Researcher: The binder covers an alanine-rich helical surface and an adjoining loop on a DUF1542 domain-containing protein from Carnobacteriaceae bacterium zg-84. It is a nanobody, numbered sequentially rather than by an antibody scheme.

The target is: MKSNAKQDIDTAAEKAKEAIDNSDLPEDVKTKAKDAVEKAKEAAKQAIDNATTDADVNTEKKLVNKR

The starting binder is: QVQLQESGGGLVQAGGSLTLSCAVSGLTSSVYVLGWFRQAPGKEREFVAAIIRITGSTYYTDSVKGRFTISRDNAKNTVFLQMNSLKPEDTAVYYCAAVAAVSSRRRPGPVESMYWGQGTQVTVSS

Modeller: Every structure and outcome here is computed, and none has been checked by measurement.

Researcher: The first round is R53Q/A100I/M114N. The binder's Arg53, in CDR2, hydrogen-bonds to the backbone of target Lys66 and Arg67. In CDR3, Ala100 grazes target Ala19, and Met114 rests on the loop at Ser23 and Asp24. Does the variant bind more tightly?

Modeller: No, predicted binding is weaker. Gln53 and Ile100 find no steady partner, and Asn114 only brushes the loop. The binder shifts, pulling its Val99 off target Ile20 and Leu25. Lost nonpolar packing may be the cause, but no mutation can be singled out.

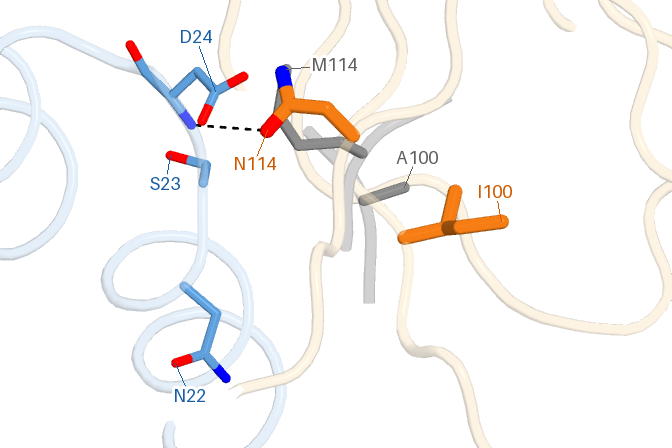
M114N and A100I with target Asn22, Ser23 and Asp24; close-ups show old side chains in gray, new ones in orange and target residues in blue. Throughout, dashed lines are the polar contacts of just the one model drawn; some don't hold up in repeat predictions, and the text doesn't count them.

Researcher: Should R53F, which removes the side chain bonded to the target's tail, be carried forward?

Modeller: It is optional, since predicted binding seems unaffected, and the starting design remains the running best. Phe53 just grazes target Arg67, suggesting those hydrogen bonds contribute little.

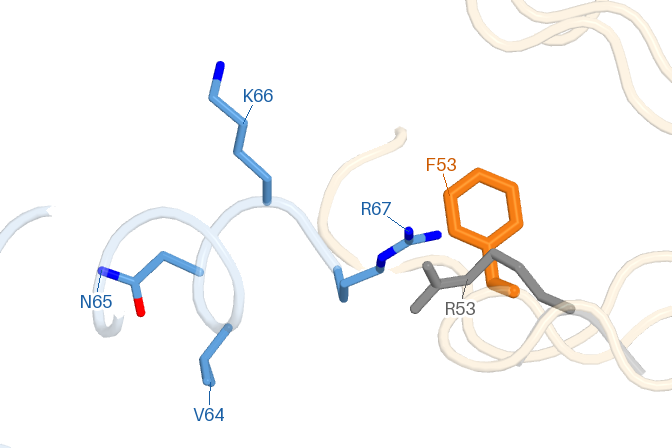
R53F with target Val64 through Arg67.

Researcher: The binder's Ser113, in CDR3, lies against target Ala19. True or false: S113D binds less tightly.

Modeller: False; modelled binding is roughly equal, and the mutation is not kept. Asp113 holds Ala19 and adds a hydrogen bond to target Asn22, which may merely replace bonds to water.

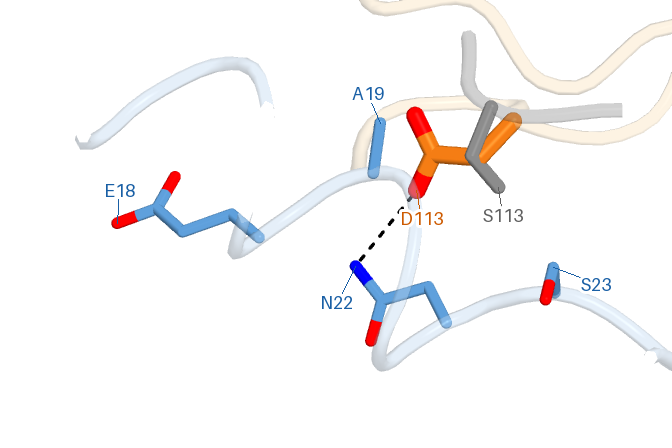
S113D with target Glu18, Ala19, Asn22 and Ser23.

Researcher: What is expected of S29G/S30T/Y59F? In CDR1, Ser29 skims target Asn65 and Lys66, and Ser30 has no steady partner. Tyr59, in CDR2, leans on target Val29 and Lys32.

Modeller: Probably unchanged binding, so the running best stands. Gly29 and Thr30 make no lasting contact, while Phe59 keeps tyrosine's partners. The ring apparently matters more than its hydroxyl.

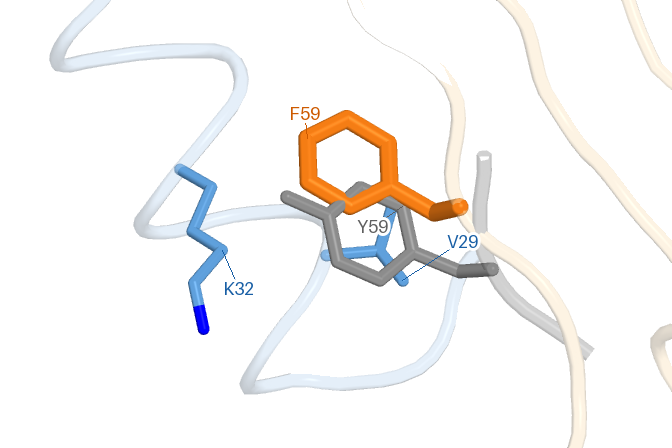
Y59F with target Val29 and Lys32.

Researcher: Next is Y32N/A50E/R53I. The binder's Tyr32, in CDR1, covers target Ala16 and Val37; Ala50, in CDR2, lightly touches Leu25 and Val29; Arg53 holds the tail. Is binding enhanced?

Modeller: No, it is predicted to be greatly diminished, with no reliable placement of the binder. Losing a ring and putting a charge beside nonpolar residues are both plausible causes, but they cannot be separated.

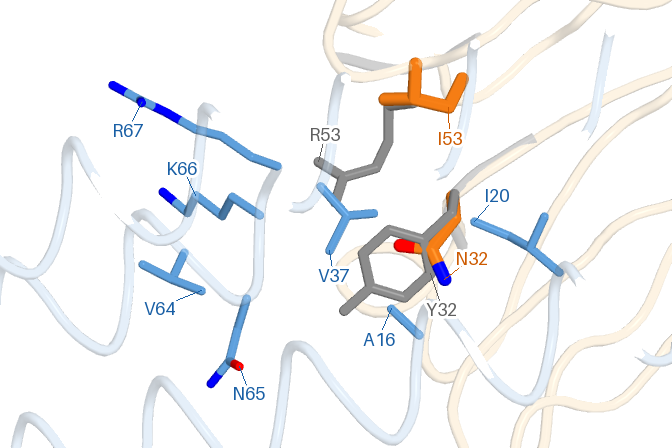
Y32N and R53I laid onto the earlier pose, with target Ala16, Ile20, Val37 and Val64 through Arg67.

Researcher: The binder's Ile52, in CDR2, sits against target Lys32 and Ala33. Is I52Y enhancing, neutral or detrimental?

Modeller: Strongly detrimental in the prediction, which yields no convincing complex. A ring probably needs more room than this helix allows.

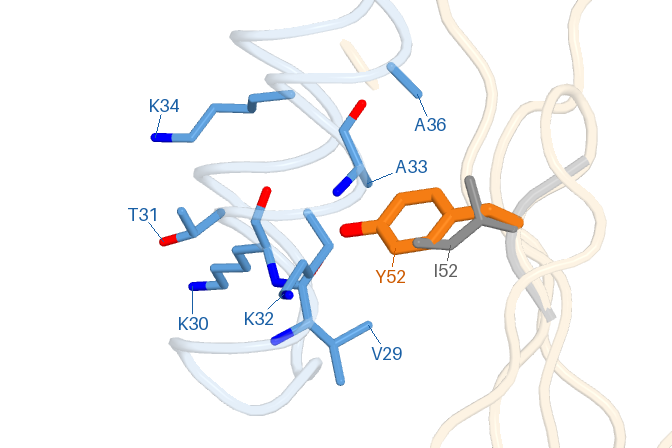
I52Y laid onto the earlier pose, with target Val29 through Lys34 and Ala36.

Researcher: R53Y replaces the arginine bonded to target Lys66 and Arg67. Does it bind more tightly than the running best?

Modeller: No, computed binding is essentially unchanged, and arginine stays. Tyr53 has no steady contact, again suggesting that the tail is dispensable.

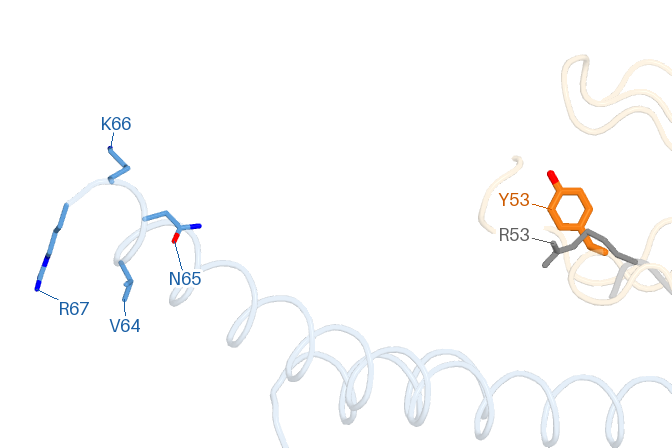
R53Y with target Val64 through Arg67.

Researcher: Should S30T/A50R/Y59F be adopted? The binder's Ser30 is free, Ala50 grazes target Leu25 and Val29, and Tyr59 meets Val29 and Lys32.

Modeller: No, it seems to undermine predicted binding severely, leaving no trustworthy pose. S30T and Y59F were tolerated together earlier, so suspicion falls on Arg50, probably too long and too charged for that nonpolar spot.

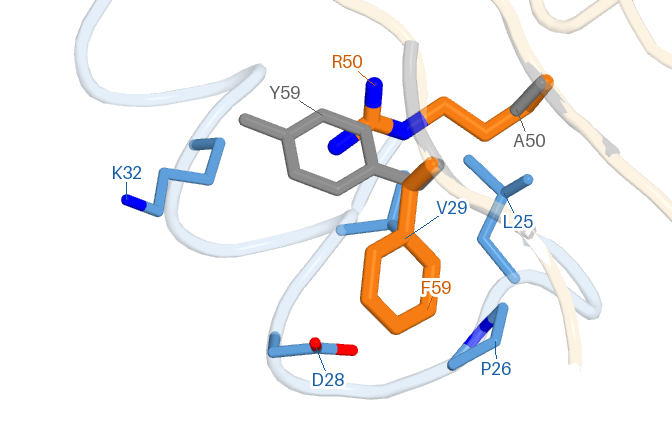
Y59F and A50R laid onto the earlier pose, with target Leu25, Pro26, Asp28, Val29 and Lys32.

Researcher: The binder's Val99, in CDR3, nestles among target Ala19, Ile20, Ser23 and Leu25. True or false: V99L binds less tightly.

Modeller: True, and by a large predicted margin; the binder finds no dependable position. Leucine is nonpolar too, so its longer reach likely spoils a snug fit.

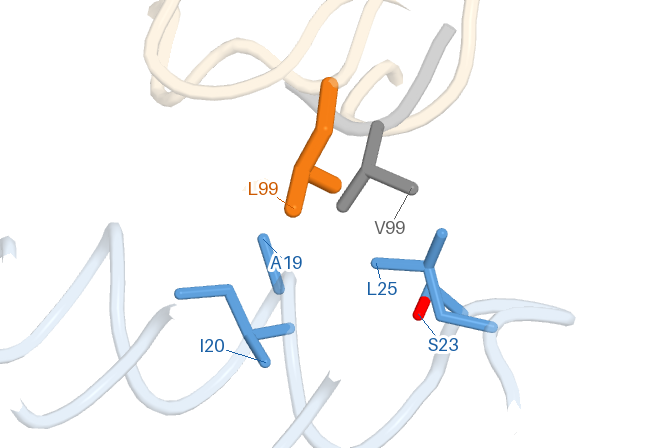
V99L with target Ala19, Ile20, Ser23 and Leu25.

Researcher: What is the expected outcome of I52K, at the isoleucine against target Lys32 and Ala33?

Modeller: Probably much diminished binding, with no credible complex. Lysine is longer and would bring positive charge near the target's Lys32, so both fit and repulsion may count.

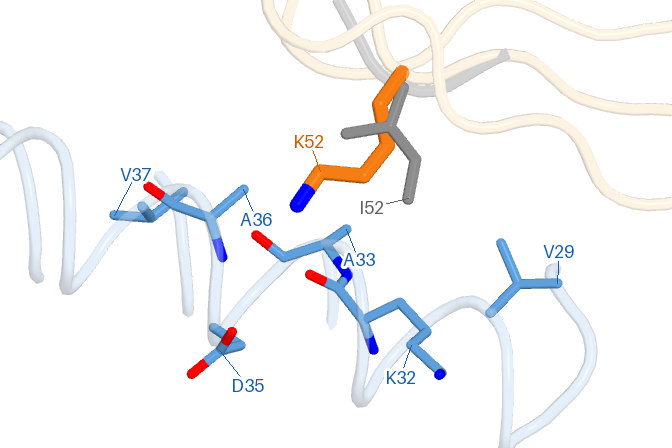
I52K laid onto the earlier pose, with target Val29, Lys32, Ala33 and Asp35 through Val37.

Researcher: Does T55M/S103R/M114P enhance binding? Thr55, in CDR2, brushes target Ala36. In CDR3, Ser103 has no steady partner and Met114 covers target Ser23 and Asp24.

Modeller: No, modelled binding falls sharply. Met55 settles on Ala36, Arg103 stays free, and Pro114 keeps Ser23 but loses Asp24. Proline might distort CDR3, though the mutations are not isolated. Both variants replacing Met114 have fared worse.

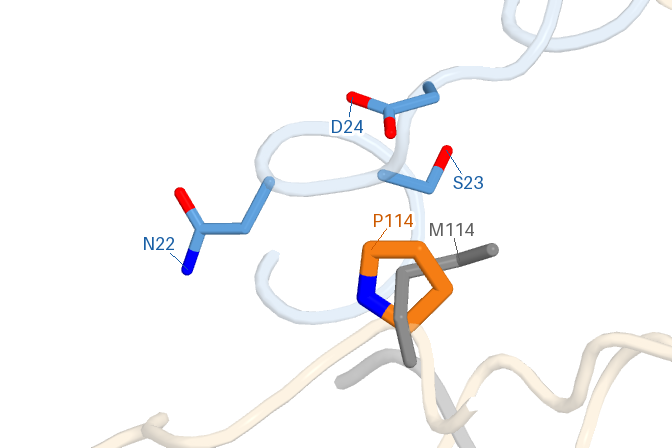
M114P with target Asn22, Ser23 and Asp24.

Researcher: How would you classify I52W, again at the isoleucine touching target Lys32 and Ala33?

Modeller: Highly detrimental by prediction, without a reliable pose. Tyrosine, lysine and tryptophan all reach farther than isoleucine, which suggests limited space.

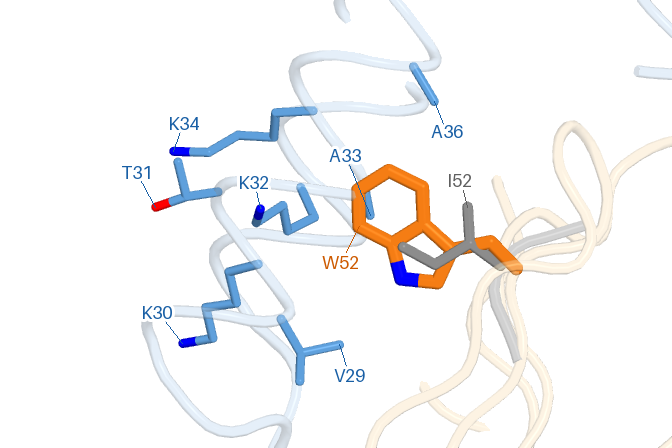
I52W laid onto the earlier pose, with target Val29 through Lys34 and Ala36.

Researcher: The binder's Ser30 has no lasting contact with the target. Does S30N bind more tightly?

Modeller: Yes, it is predicted to, and it becomes the running best. Asn30 has no steady partner either, so the contacts do not explain the gain.

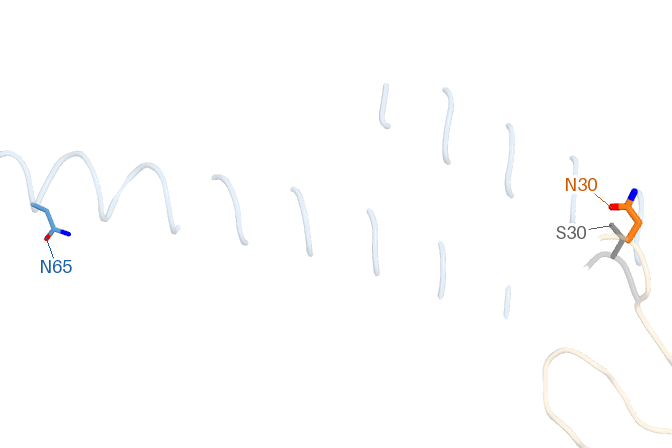
S30N with target Asn65.

Researcher: The binder's Glu112, in CDR3, also lacks a steady partner. Should E112Y be carried forward?

Modeller: Yes, it seems to boost predicted binding, and joins S30N in the running best. Tyr112 lies on target Glu18, Ala19 and Asn22, hydrogen-bonding to Glu18. The pose shifts, moving the binder's Val33 from target Leu25 onto Ala19 and Ile20. The ring probably covers exposed helix, where glutamate would have faced a like charge.

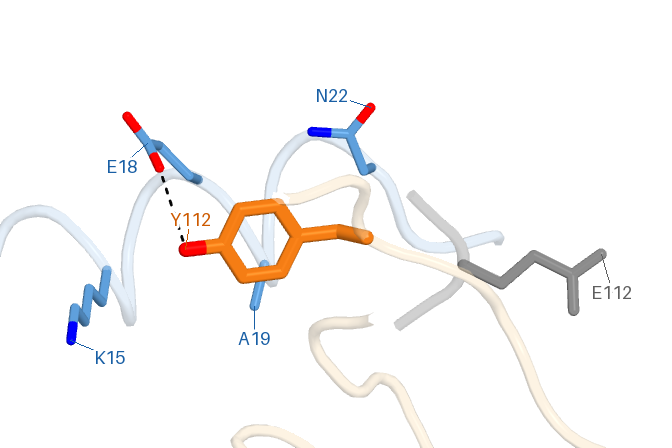
E112Y with target Lys15, Glu18, Ala19 and Asn22.

Researcher: The binder's Arg53 now only grazes target Arg67, while Gly56 in CDR2 and Pro110 in CDR3 have no steady contacts. True or false: R53E/G56D/P110D binds less tightly.

Modeller: False; computed binding is tighter, and all three enter the running best. Glu53 and Asp56 stay free, Asp110 brushes target Lys15, and the binder's Tyr32 regains target Ala16, lost in the last shift. Negative charge may suit the nearby lysines and arginine, but no single mutation can take the credit.

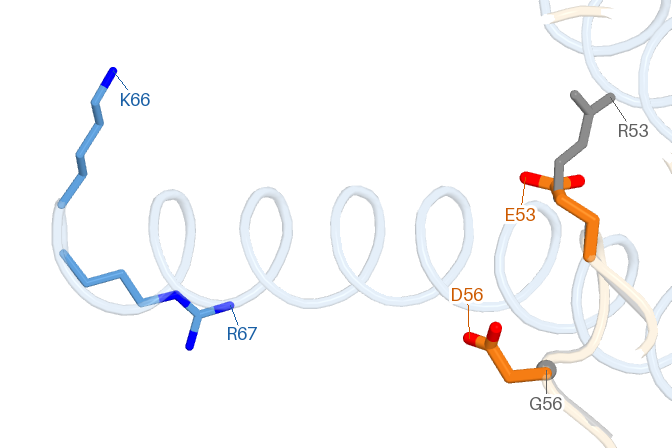
R53E and G56D with target Lys66 and Arg67.

Researcher: The binder's Tyr112 now spans target Lys15, Glu18, Ala19 and Asn22. What is expected of the reversion Y112E?

Modeller: Probably diminished binding, so tyrosine stays. Glu112 makes no lasting contact, and the binder shifts, drawing its Val33 and Ile52 off target Ile20. This supports the ring as an anchor for the pose.

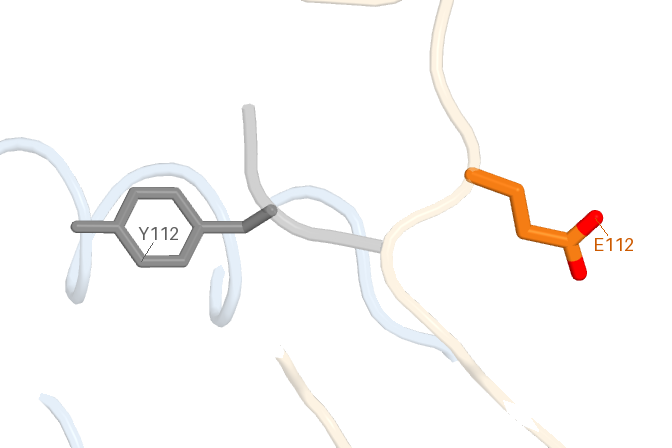
Y112E, with the previous binder laid onto the new pose.

Researcher: The binder's Val31, in CDR1, has no steady target contact. Does V31I enhance binding?

Modeller: No, predicted binding is essentially unaltered, and valine stays. Ile31 is equally uninvolved, so its extra carbon probably has nothing to meet.

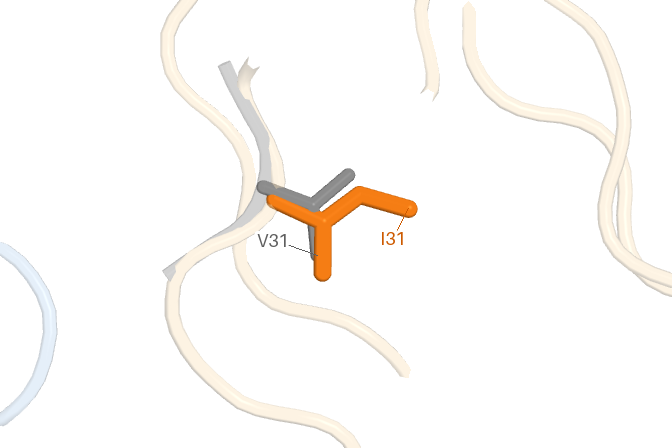
V31I, with no target residue close enough to draw.

Researcher: Which design is best overall?

Modeller: The one carrying S30N/R53E/G56D/P110D/E112Y, with a confidently modelled interface and far better predicted binding than the start.

Its sequence is: QVQLQESGGGLVQAGGSLTLSCAVSGLTSNVYVLGWFRQAPGKEREFVAAIIEITDSTYYTDSVKGRFTISRDNAKNTVFLQMNSLKPEDTAVYYCAAVAAVSSRRRPGDVYSMYWGQGTQVTVSS

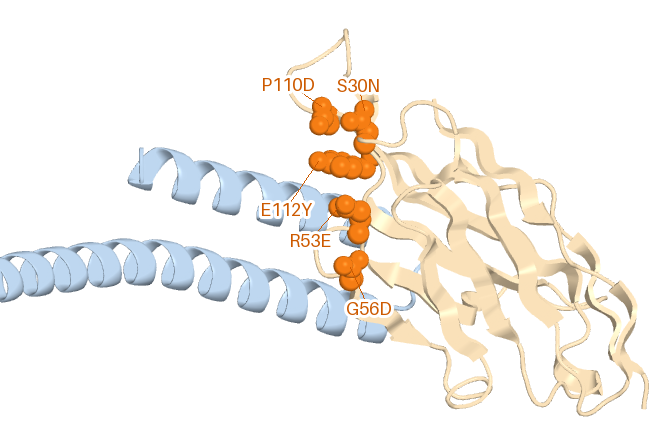
The final complex, with the target pale blue, the binder pale orange and side chains that differ from the start as orange spheres.

Researcher: What does this target want from a binder?

Modeller: The predictions favor compact nonpolar side chains in the centre: the binder's Val99 on target Ala19 and Ser23, and Ile52 on Ile20 and Ala33, supported by Val33. Around them they favor rings: Tyr112 beside target Glu18, Tyr32 over Lys15, Ala16 and Ala19, and tyrosine or phenylalanine at 59 against Val29 and Lys32. The binder's Met114 and framework Phe37 and Phe47 cover the target loop from Ser23 to Pro26, though those phenylalanines were never varied.

Asn30 helps for unclear reasons, acidic residues at binder positions 53, 56 and 110 are favored as a group, and bonds to the target's tail seem unnecessary. The predictions argue against longer side chains at 52 or 99 and glutamate at 112, and, less certainly, against charge at 50 or replacing Tyr32 or Met114.